Fitting a nanobody to the sheet face of ribosomal protein bS6

A beta sheet that exposes greasy and charged side chains next to each other poses an awkward chemical problem. A binder has to cover the nonpolar surface while leaving the nearby charges either in water or paired with a suitable partner. The site considered here, on small ribosomal subunit protein bS6, is such a surface, mixing methionines, isoleucines and aromatic rings with glutamate, arginine and lysine. All structures and binding outcomes below were predicted by computation, and none came from an assay.

Target sequence: MDRFYEVMFIVRPDLAEEEVDKIIASLEQTVTNGGGTIRSTEKMGRRKLAYLVRKFSEGNYILLTVDADGPLVAELERRLRVTEQVIKFITVRMDEEEKRLNKIKAIRASRTKVSDQPAAVEAAEAPAAPAAQEESAPASA

Starting nanobody (VHH) sequence: QLQLVESGGGLVQAGGSMRLSCAASRNSDFLFMGWHRQAPGKQRELVAKIYNKGAYYADSVKGRFTISRDNTKNTVYLQMNSLKVEDTAVYYCAALDSGFFQYYWGQGTQVTVSS

Co-folded model of the target and the binder:
């Protein structure tokens, strides 16, 4: 497996710590049940939003760093999307995607795939992080 | 309105060192800041990313590059040692603003490593 991702999400600020922990545990279980691995979980604290998100001006930020393939991440995103207490999320690829993409570029010169079709409106994040990388995240998080 | 401005790029001989800087145009609470690069004819790749409690490095730069962030949290640095010709690329600063929960990119700075 040469893919790992950062999954960052914001939960409502009015949740009890136990509720936040349950949400985190449920997402972690989704990863492990799908054959992935949790590299780290970090509660990044309560932070102000620049604008209201679902009537909230702040939220609790959570970072989940996982080893997972594309289908598992898609399932995780779907789970986040339907979790009422999660008000926003973003997913960033952290693996050595550049090496894989160089091989795929040679293949794609023949136009064999659905080319550059941005089907996912929800996942229109800029951080295509194609380089697969082992992370030196702190263990204490 | 938020802009990231890179500096420190240029020409350097293989085996040399260089430090890139990226400053944000406004005070902001960044969840993380990082560096990406794009070599001619290649896709942009993540080089390094720094969080509150750690850093991430691409395999190709581990042990040679060090990402750091000053106490203001609005400037990130990339110390590049033992540079190789394959490190030649345009280096882009990136940051995720916690308030807007949005990624921002700099315009890039050229790094050229000659043998």
């Amino acid at each position: 497996m040469d893919r790992f991702y950062e999954v960052m999400f914001i939960v409502r600020p009015d949740l009890a710590e136990e509720e936040v922990d349950k949400i985190i545990a449920s997402l972690e279980q989704t990863v492990t049940n799908g054959g992935g691995t949790i590299r780290s979980t970090e509660k990044m604290g309560r932070r102000k939003l620049a604008y209201l998100v679902r009537k909230f001006s702040e939220g609790n930020y959570i970072l989940l760093t996982v080893d997972a393939d594309g289908p598992l991440v898609a399932e995780l995103e779907r789970r986040l999307r339907v979790t009422e207490q999660v008000i926003k999320f973003i997913t960033v690829r952290m693996d050595e995607e550049e090496k894989r993409l160089n091989k795929i570029k040679a293949i794609r010169a023949s136009r064999t795939k659905v080319s550059d079709q941005p089907a996912a409106v929800e996942a229109a994040e800029a951080p295509a992080a194609p380089a697969a990388q082992e992370e030196s995240a702190p263990a204490s998080a | 309105q938020l802009q990231l401005v890179e500096s420190g790029g240029g020409l350097v001989q293989a085996g040399g060192s260089m430090r890139l800087s990226c400053a944000a145009s406004r005070n902001s609470d960044f969840l993380f800041m990082g560096w990406h690069r794009q070599a001619p004819g290649k896709q942009r790749e993540l080089v390094a990313k720094i969080y509150n409690k750690g850093a991430y490095y691409a395999d190709s730069v581990k042990g040679r590059f060090t990402i750091s962030r000053d106490n203001t949290k609005n400037t990130v640095y990339l110390q590049m040692n033992s540079l190789k010709v394959e490190d030649t690329a345009v280096y882009y600063c990136a940051a995720l603003d916690s308030g807007f929960f949005q990624y921002y990119w700099g315009q890039g700075t050229q790094v050229t490593v000659s043998s």

Numbering is sequential along each chain and follows no antibody scheme. In the starting model, the binder's CDR3 lay across target strand residues including M8, Y61 and I90 and reached the loop at A50 and Y51. Binder D29 in CDR1 formed a salt bridge with target R47, and binder K49 in CDR2 formed another with target E6. Each variant was a single mutation of the baseline, meaning the best design up to that point.

L31->Y, in CDR1, was predicted to weaken binding. The leucine had rested against target M8, M44, R47 and Y61, whereas the tyrosine variant could not be placed reliably on the target. A longer, rigid side chain ending in a hydroxyl may have been a poor match for this largely nonpolar patch. The starting design remained the baseline.

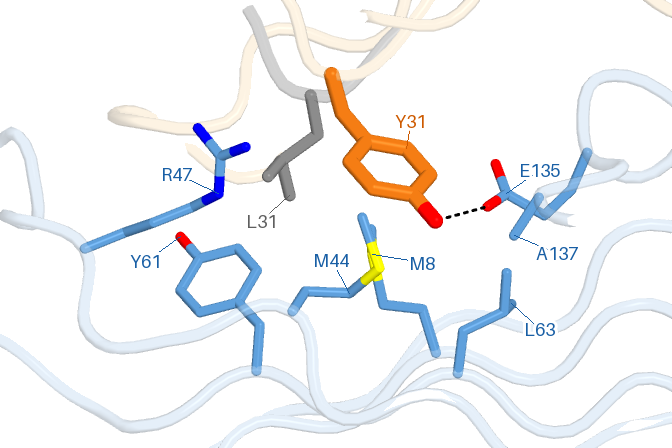
L31->Y, with the old side chain in gray, the new one in orange, and target residues including M8, M44, R47 and Y61 in blue. Throughout, dashed lines are the polar contacts of just the one model drawn; a bond that most other predictions lack is treated as absent in the text.

G99->W, in CDR3, scored below the baseline and was dropped. The glycine had made a main-chain hydrogen bond to the backbone of target A50, and with tryptophan no dependable binding mode emerged. Backbone pairing brings two chains very close, so there was probably little room for an indole. The loop may also have needed glycine's flexibility.

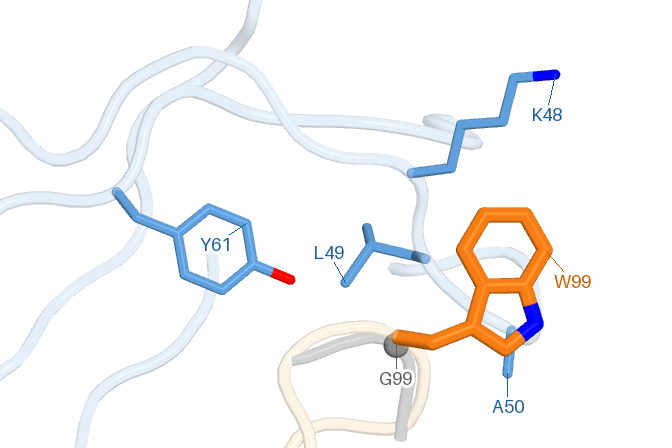
G99->W laid onto the earlier design's pose, beside target K48, L49, A50 and Y61.

K53->R, in CDR2, left predicted binding essentially unchanged. The lysine had no consistent partner on the target, while the arginine leaned against target E42 as the binder shifted. Both side chains are long and positive, and the added contact brought no evident benefit, so lysine stayed.

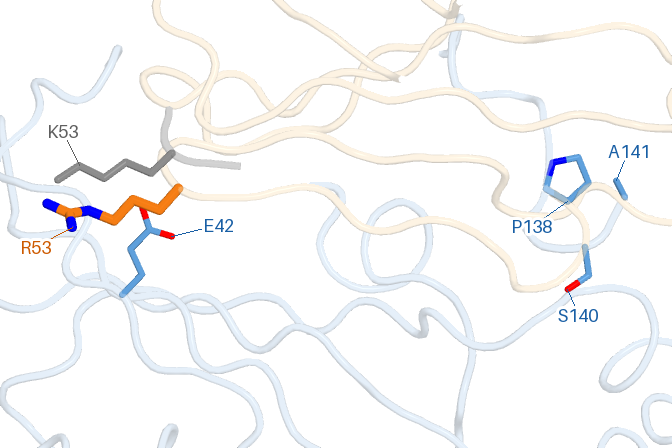
K53->R with target E42, P138, S140 and A141.

L96->F, in CDR3, was predicted to strengthen binding. The phenylalanine touched target M8 and I90, just as the leucine had, though the binder settled somewhat differently. With the partners unchanged, the likely explanation is a better fit: a flat phenyl ring can cover these nonpolar side chains well, and it interacts favorably with methionine sulfur. F96 became part of the baseline.

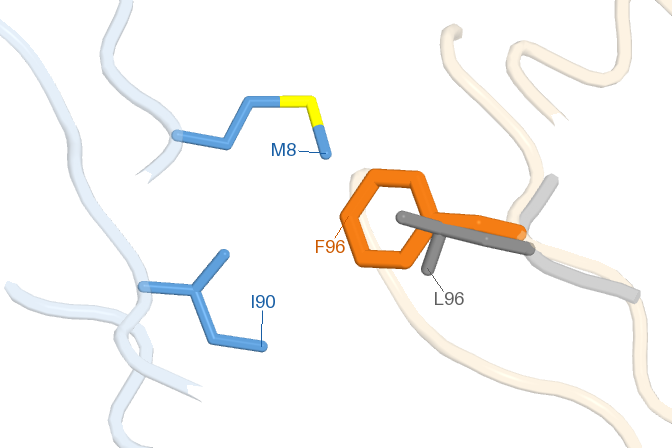
L96->F with target M8 and I90.

L31->F, made on that new baseline, greatly reduced predicted binding and was discarded. Leucine's contacts with target M8, M44, R47 and Y61 gave way to a complex with no well-defined arrangement. Phenylalanine lacks tyrosine's hydroxyl, so polarity alone could not explain both losses at this CDR1 position. The aromatic ring that they share was the more plausible problem.

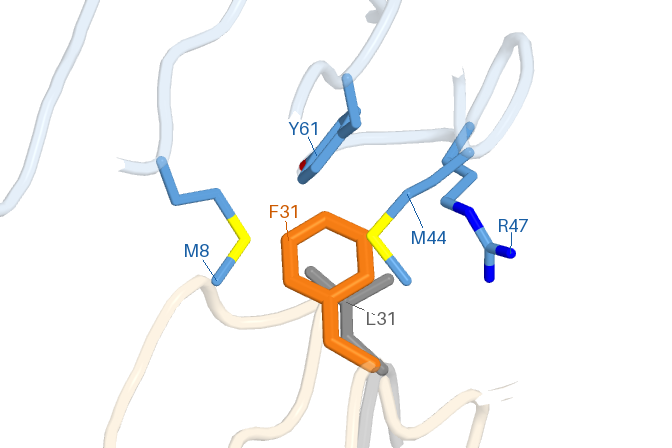
L31->F superposed on the earlier design's pose, with target M8, M44, R47 and Y61.

S98->D, in CDR3, was predicted to destabilize the complex severely. Serine had sat against target Y61 and formed a backbone hydrogen bond with it, but the aspartate variant found no convincing position. An acid might look attractive with target R47 nearby. However, aspartate is bulkier than serine and costly to strip of water, and either property could have outweighed that attraction. The baseline kept serine.

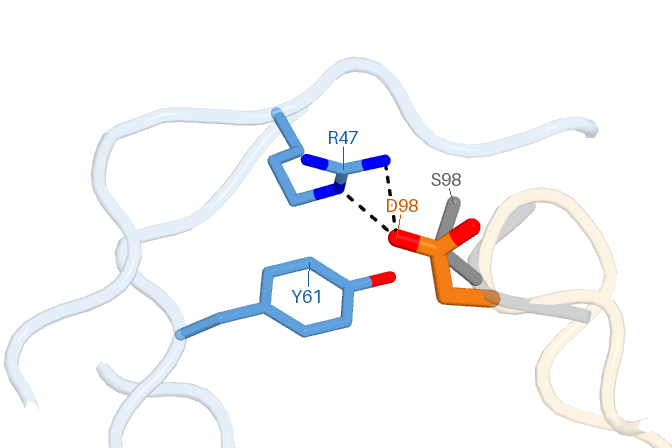
S98->D with target R47 and Y61.

F100->M, also in CDR3, scored about level with the baseline. In the baseline model the phenylalanine contacted target A50. The methionine, in a shifted pose, touched both A50 and Y51 of the target and added a backbone hydrogen bond to the latter. This loop appeared to accept a flexible hydrophobic chain about as readily as a ring, and the mutation was not carried forward.

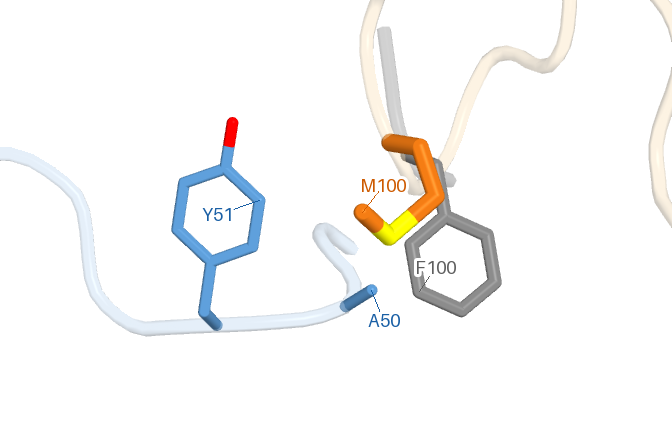
F100->M with target A50 and Y51.

With S98->M, predicted binding was sharply reduced. Serine's close approach and backbone hydrogen bond to target Y61 were replaced by an uncertain placement of the whole binder. Methionine is neutral, so charge could not be the common cause of the losses here, and crowding seemed more likely. The baseline stood.

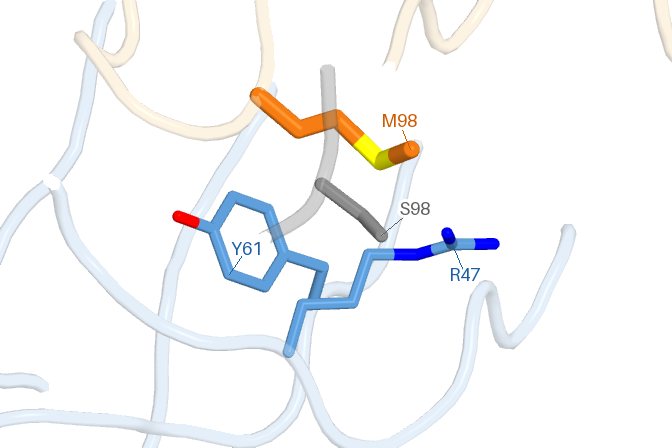
S98->M with target R47 and Y61.

S98->R scored far below the baseline and was set aside. Where serine had nestled against target Y61, arginine gave no trustworthy model of the complex. That agreed with a shortage of space, perhaps made worse by bringing a positive charge close to target R47.

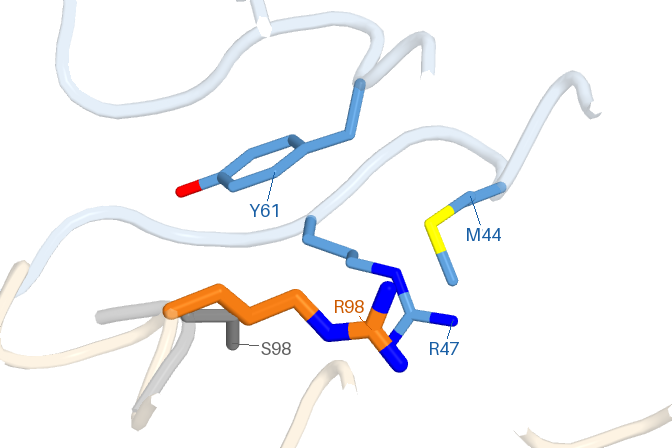
S98->R laid onto the earlier design's pose, with target M44, R47 and Y61.

K53->N made no appreciable difference to predicted binding. In the baseline carrying F96, this CDR2 lysine had come to touch target E42, and the shorter asparagine lost that contact. The binder moved, and its framework residue W105 picked up target A132. Since lysine, arginine and asparagine all fared similarly, a positive charge here seemed dispensable. Lysine was retained.

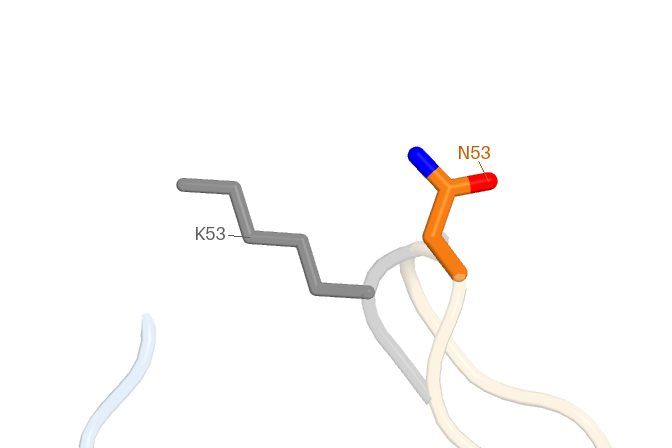
K53->N with the old binder laid onto the new pose and no target residue near enough to be drawn.

F101->D, in CDR3, was predicted to weaken binding drastically. The phenyl ring had been lodged among target M8, I10, Y61, K88, F89 and I90, and the aspartate variant had no reliable docked position. A small carboxylate would leave much of that hydrophobic surface uncovered, and any attraction to target K88 apparently could not compensate. The mutation was dropped.

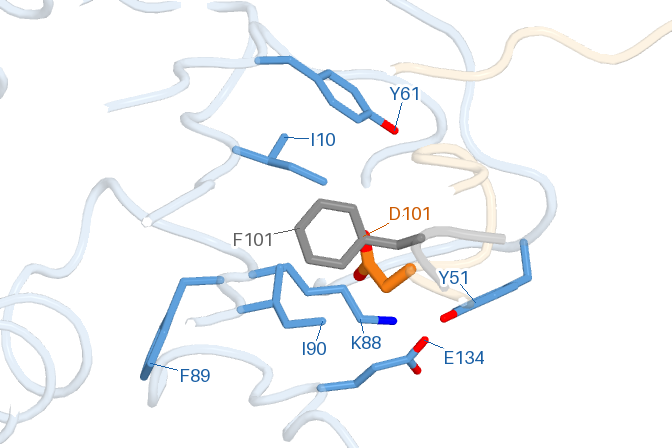
F101->D superposed on the earlier design's pose, with target residues including I10, Y61, K88, F89 and I90.

F101->L scored far below the baseline as well. Although leucine preserved the nonpolar character, the ring's broad contact with the target patch around M8, I10 and I90 again gave way to an unresolved binding mode. Hydrophobicity alone was evidently insufficient, which suggests that the reach and flat shape of phenylalanine mattered. F101 stayed.

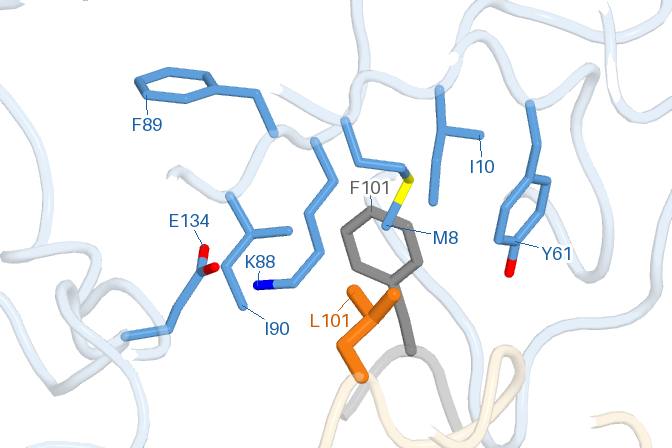
F101->L with target residues including M8, I10, Y61, K88, F89 and I90.

F96->W was predicted to destabilize the complex. Tryptophan kept phenylalanine's contacts with target M8 and I90 and also reached target Y61, but the binder shifted and its CDR2 contacts changed. Binder Y51 gained target E42 and M44, while binder K49, K53 and Y56 lost their packing against target M94, E42 and F4, respectively. The larger ring may have levered the nanobody into a less favorable position. Phenylalanine, between leucine and tryptophan in size, remained in the baseline.

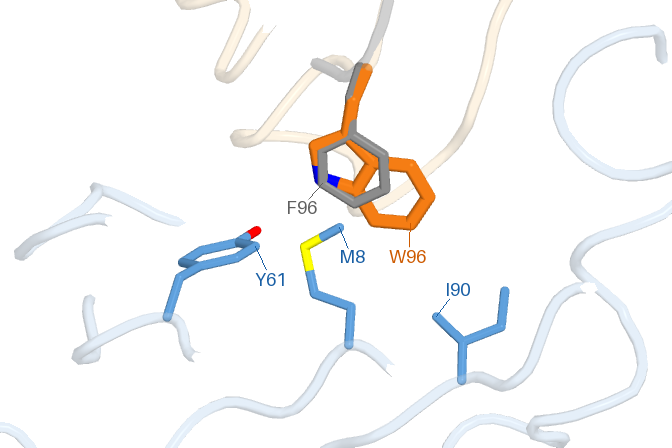
F96->W with the old binder laid onto the new pose, beside target M8, Y61 and I90.

S98->A improved predicted binding. Alanine preserved both the packing against target Y61 and the backbone hydrogen bond, which needs no side-chain hydroxyl from the binder. The pose adjusted, and binder K53 moved off target E42. Taken with the aspartate, methionine and arginine results, this suggested a tight spot where a methyl group fitted and avoided the cost of partly burying a hydroxyl. A98 joined F96 in the baseline.

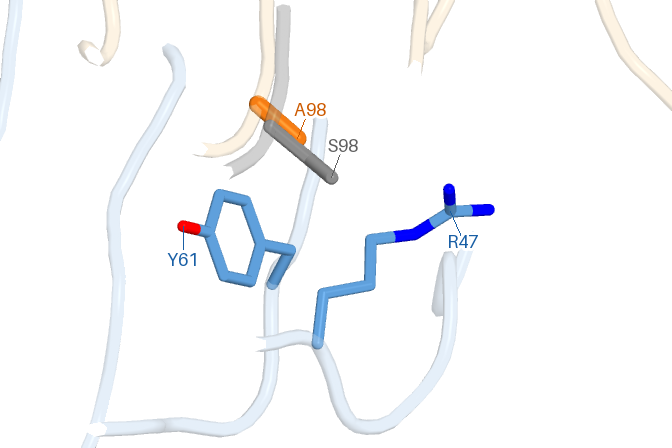
S98->A with target R47 and Y61.

Y103->F, in CDR3, caused a large drop in predicted binding. The tyrosine had lain against target V92 and hydrogen-bonded to target E6. In a shifted pose, phenylalanine still touched V92 and added target I90, but it could not make the hydrogen bond. This hydroxyl probably earned its place by satisfying a carboxylate at the interface, which extra nonpolar contact could not do. Tyrosine was kept.

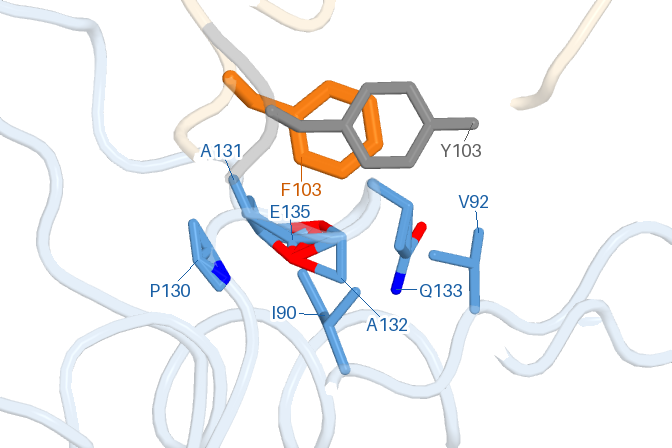
Y103->F with target residues including I90, V92 and P130.

F32->I, in CDR1, was predicted to strengthen binding greatly. Phenylalanine had pressed on target E6 and M8, whereas isoleucine touched only M8. As the binder resettled, its L31 regained contact with target M8, and its Y51 came against target E6 and T65. One reasonable reading is that removing a bulky ring from beside the glutamate let neighboring residues seat better, including a tyrosine able to pair with the charge. I32 was carried forward.

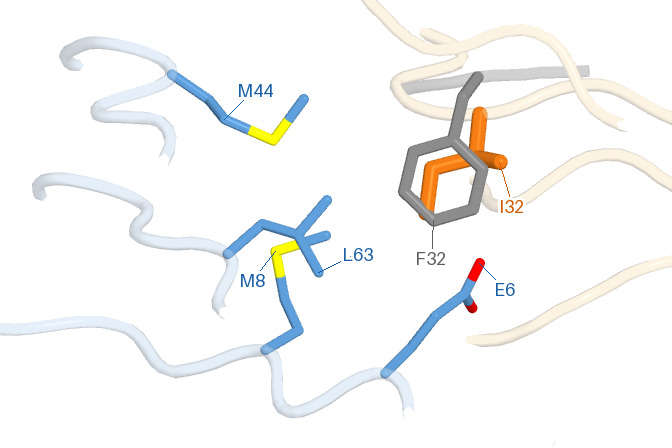
F32->I with target E6, M8, M44 and L63.

The best design overall combined F32->I, L96->F and S98->A. It scored far above the starting nanobody, and its interface was modelled with confidence.

Final sequence: QLQLVESGGGLVQAGGSMRLSCAASRNSDFLIMGWHRQAPGKQRELVAKIYNKGAYYADSVKGRFTISRDNTKNTVYLQMNSLKVEDTAVYYCAAFDAGFFQYYWGQGTQVTVSS

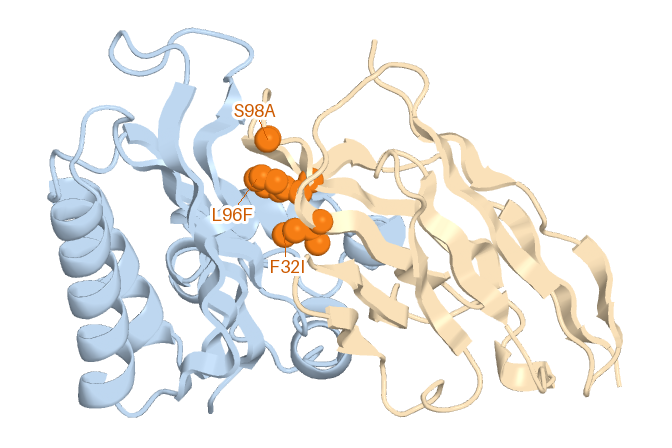
The whole final complex, with the target in pale blue, the binder in pale orange and the side chains that differ from the start as orange spheres.

For this target, the predictions favored closely fitted nonpolar side chains over the sheet around target M8, I10, Y61 and I90. On the binder, that meant phenylalanine at 101, where even leucine fell far short, and phenylalanine at 96, which scored above both leucine and tryptophan. CDR1 did better with branched aliphatic residues, leucine at 31 and isoleucine at 32, than with the aromatic rings compared there. Where CDR3 made backbone hydrogen bonds to target Y61 and A50, small residues were favored: alanine at 98 and glycine at 99.

Around that core, the best model gave the target's charges polar partners. Target E6 formed a salt bridge with binder K49 and hydrogen bonds with binder Y51 and Y103, and target R47 paired with binder D29, although of these binder residues only Y103 was tested by mutation. Binder positions 53 and 100 tolerated the substitutions tried without benefiting from them. The predictions argue against aromatic rings at 31 and 32, tryptophan at 96, added bulk at 98 or 99, and giving up either the ring at 101 or the hydroxyl at 103.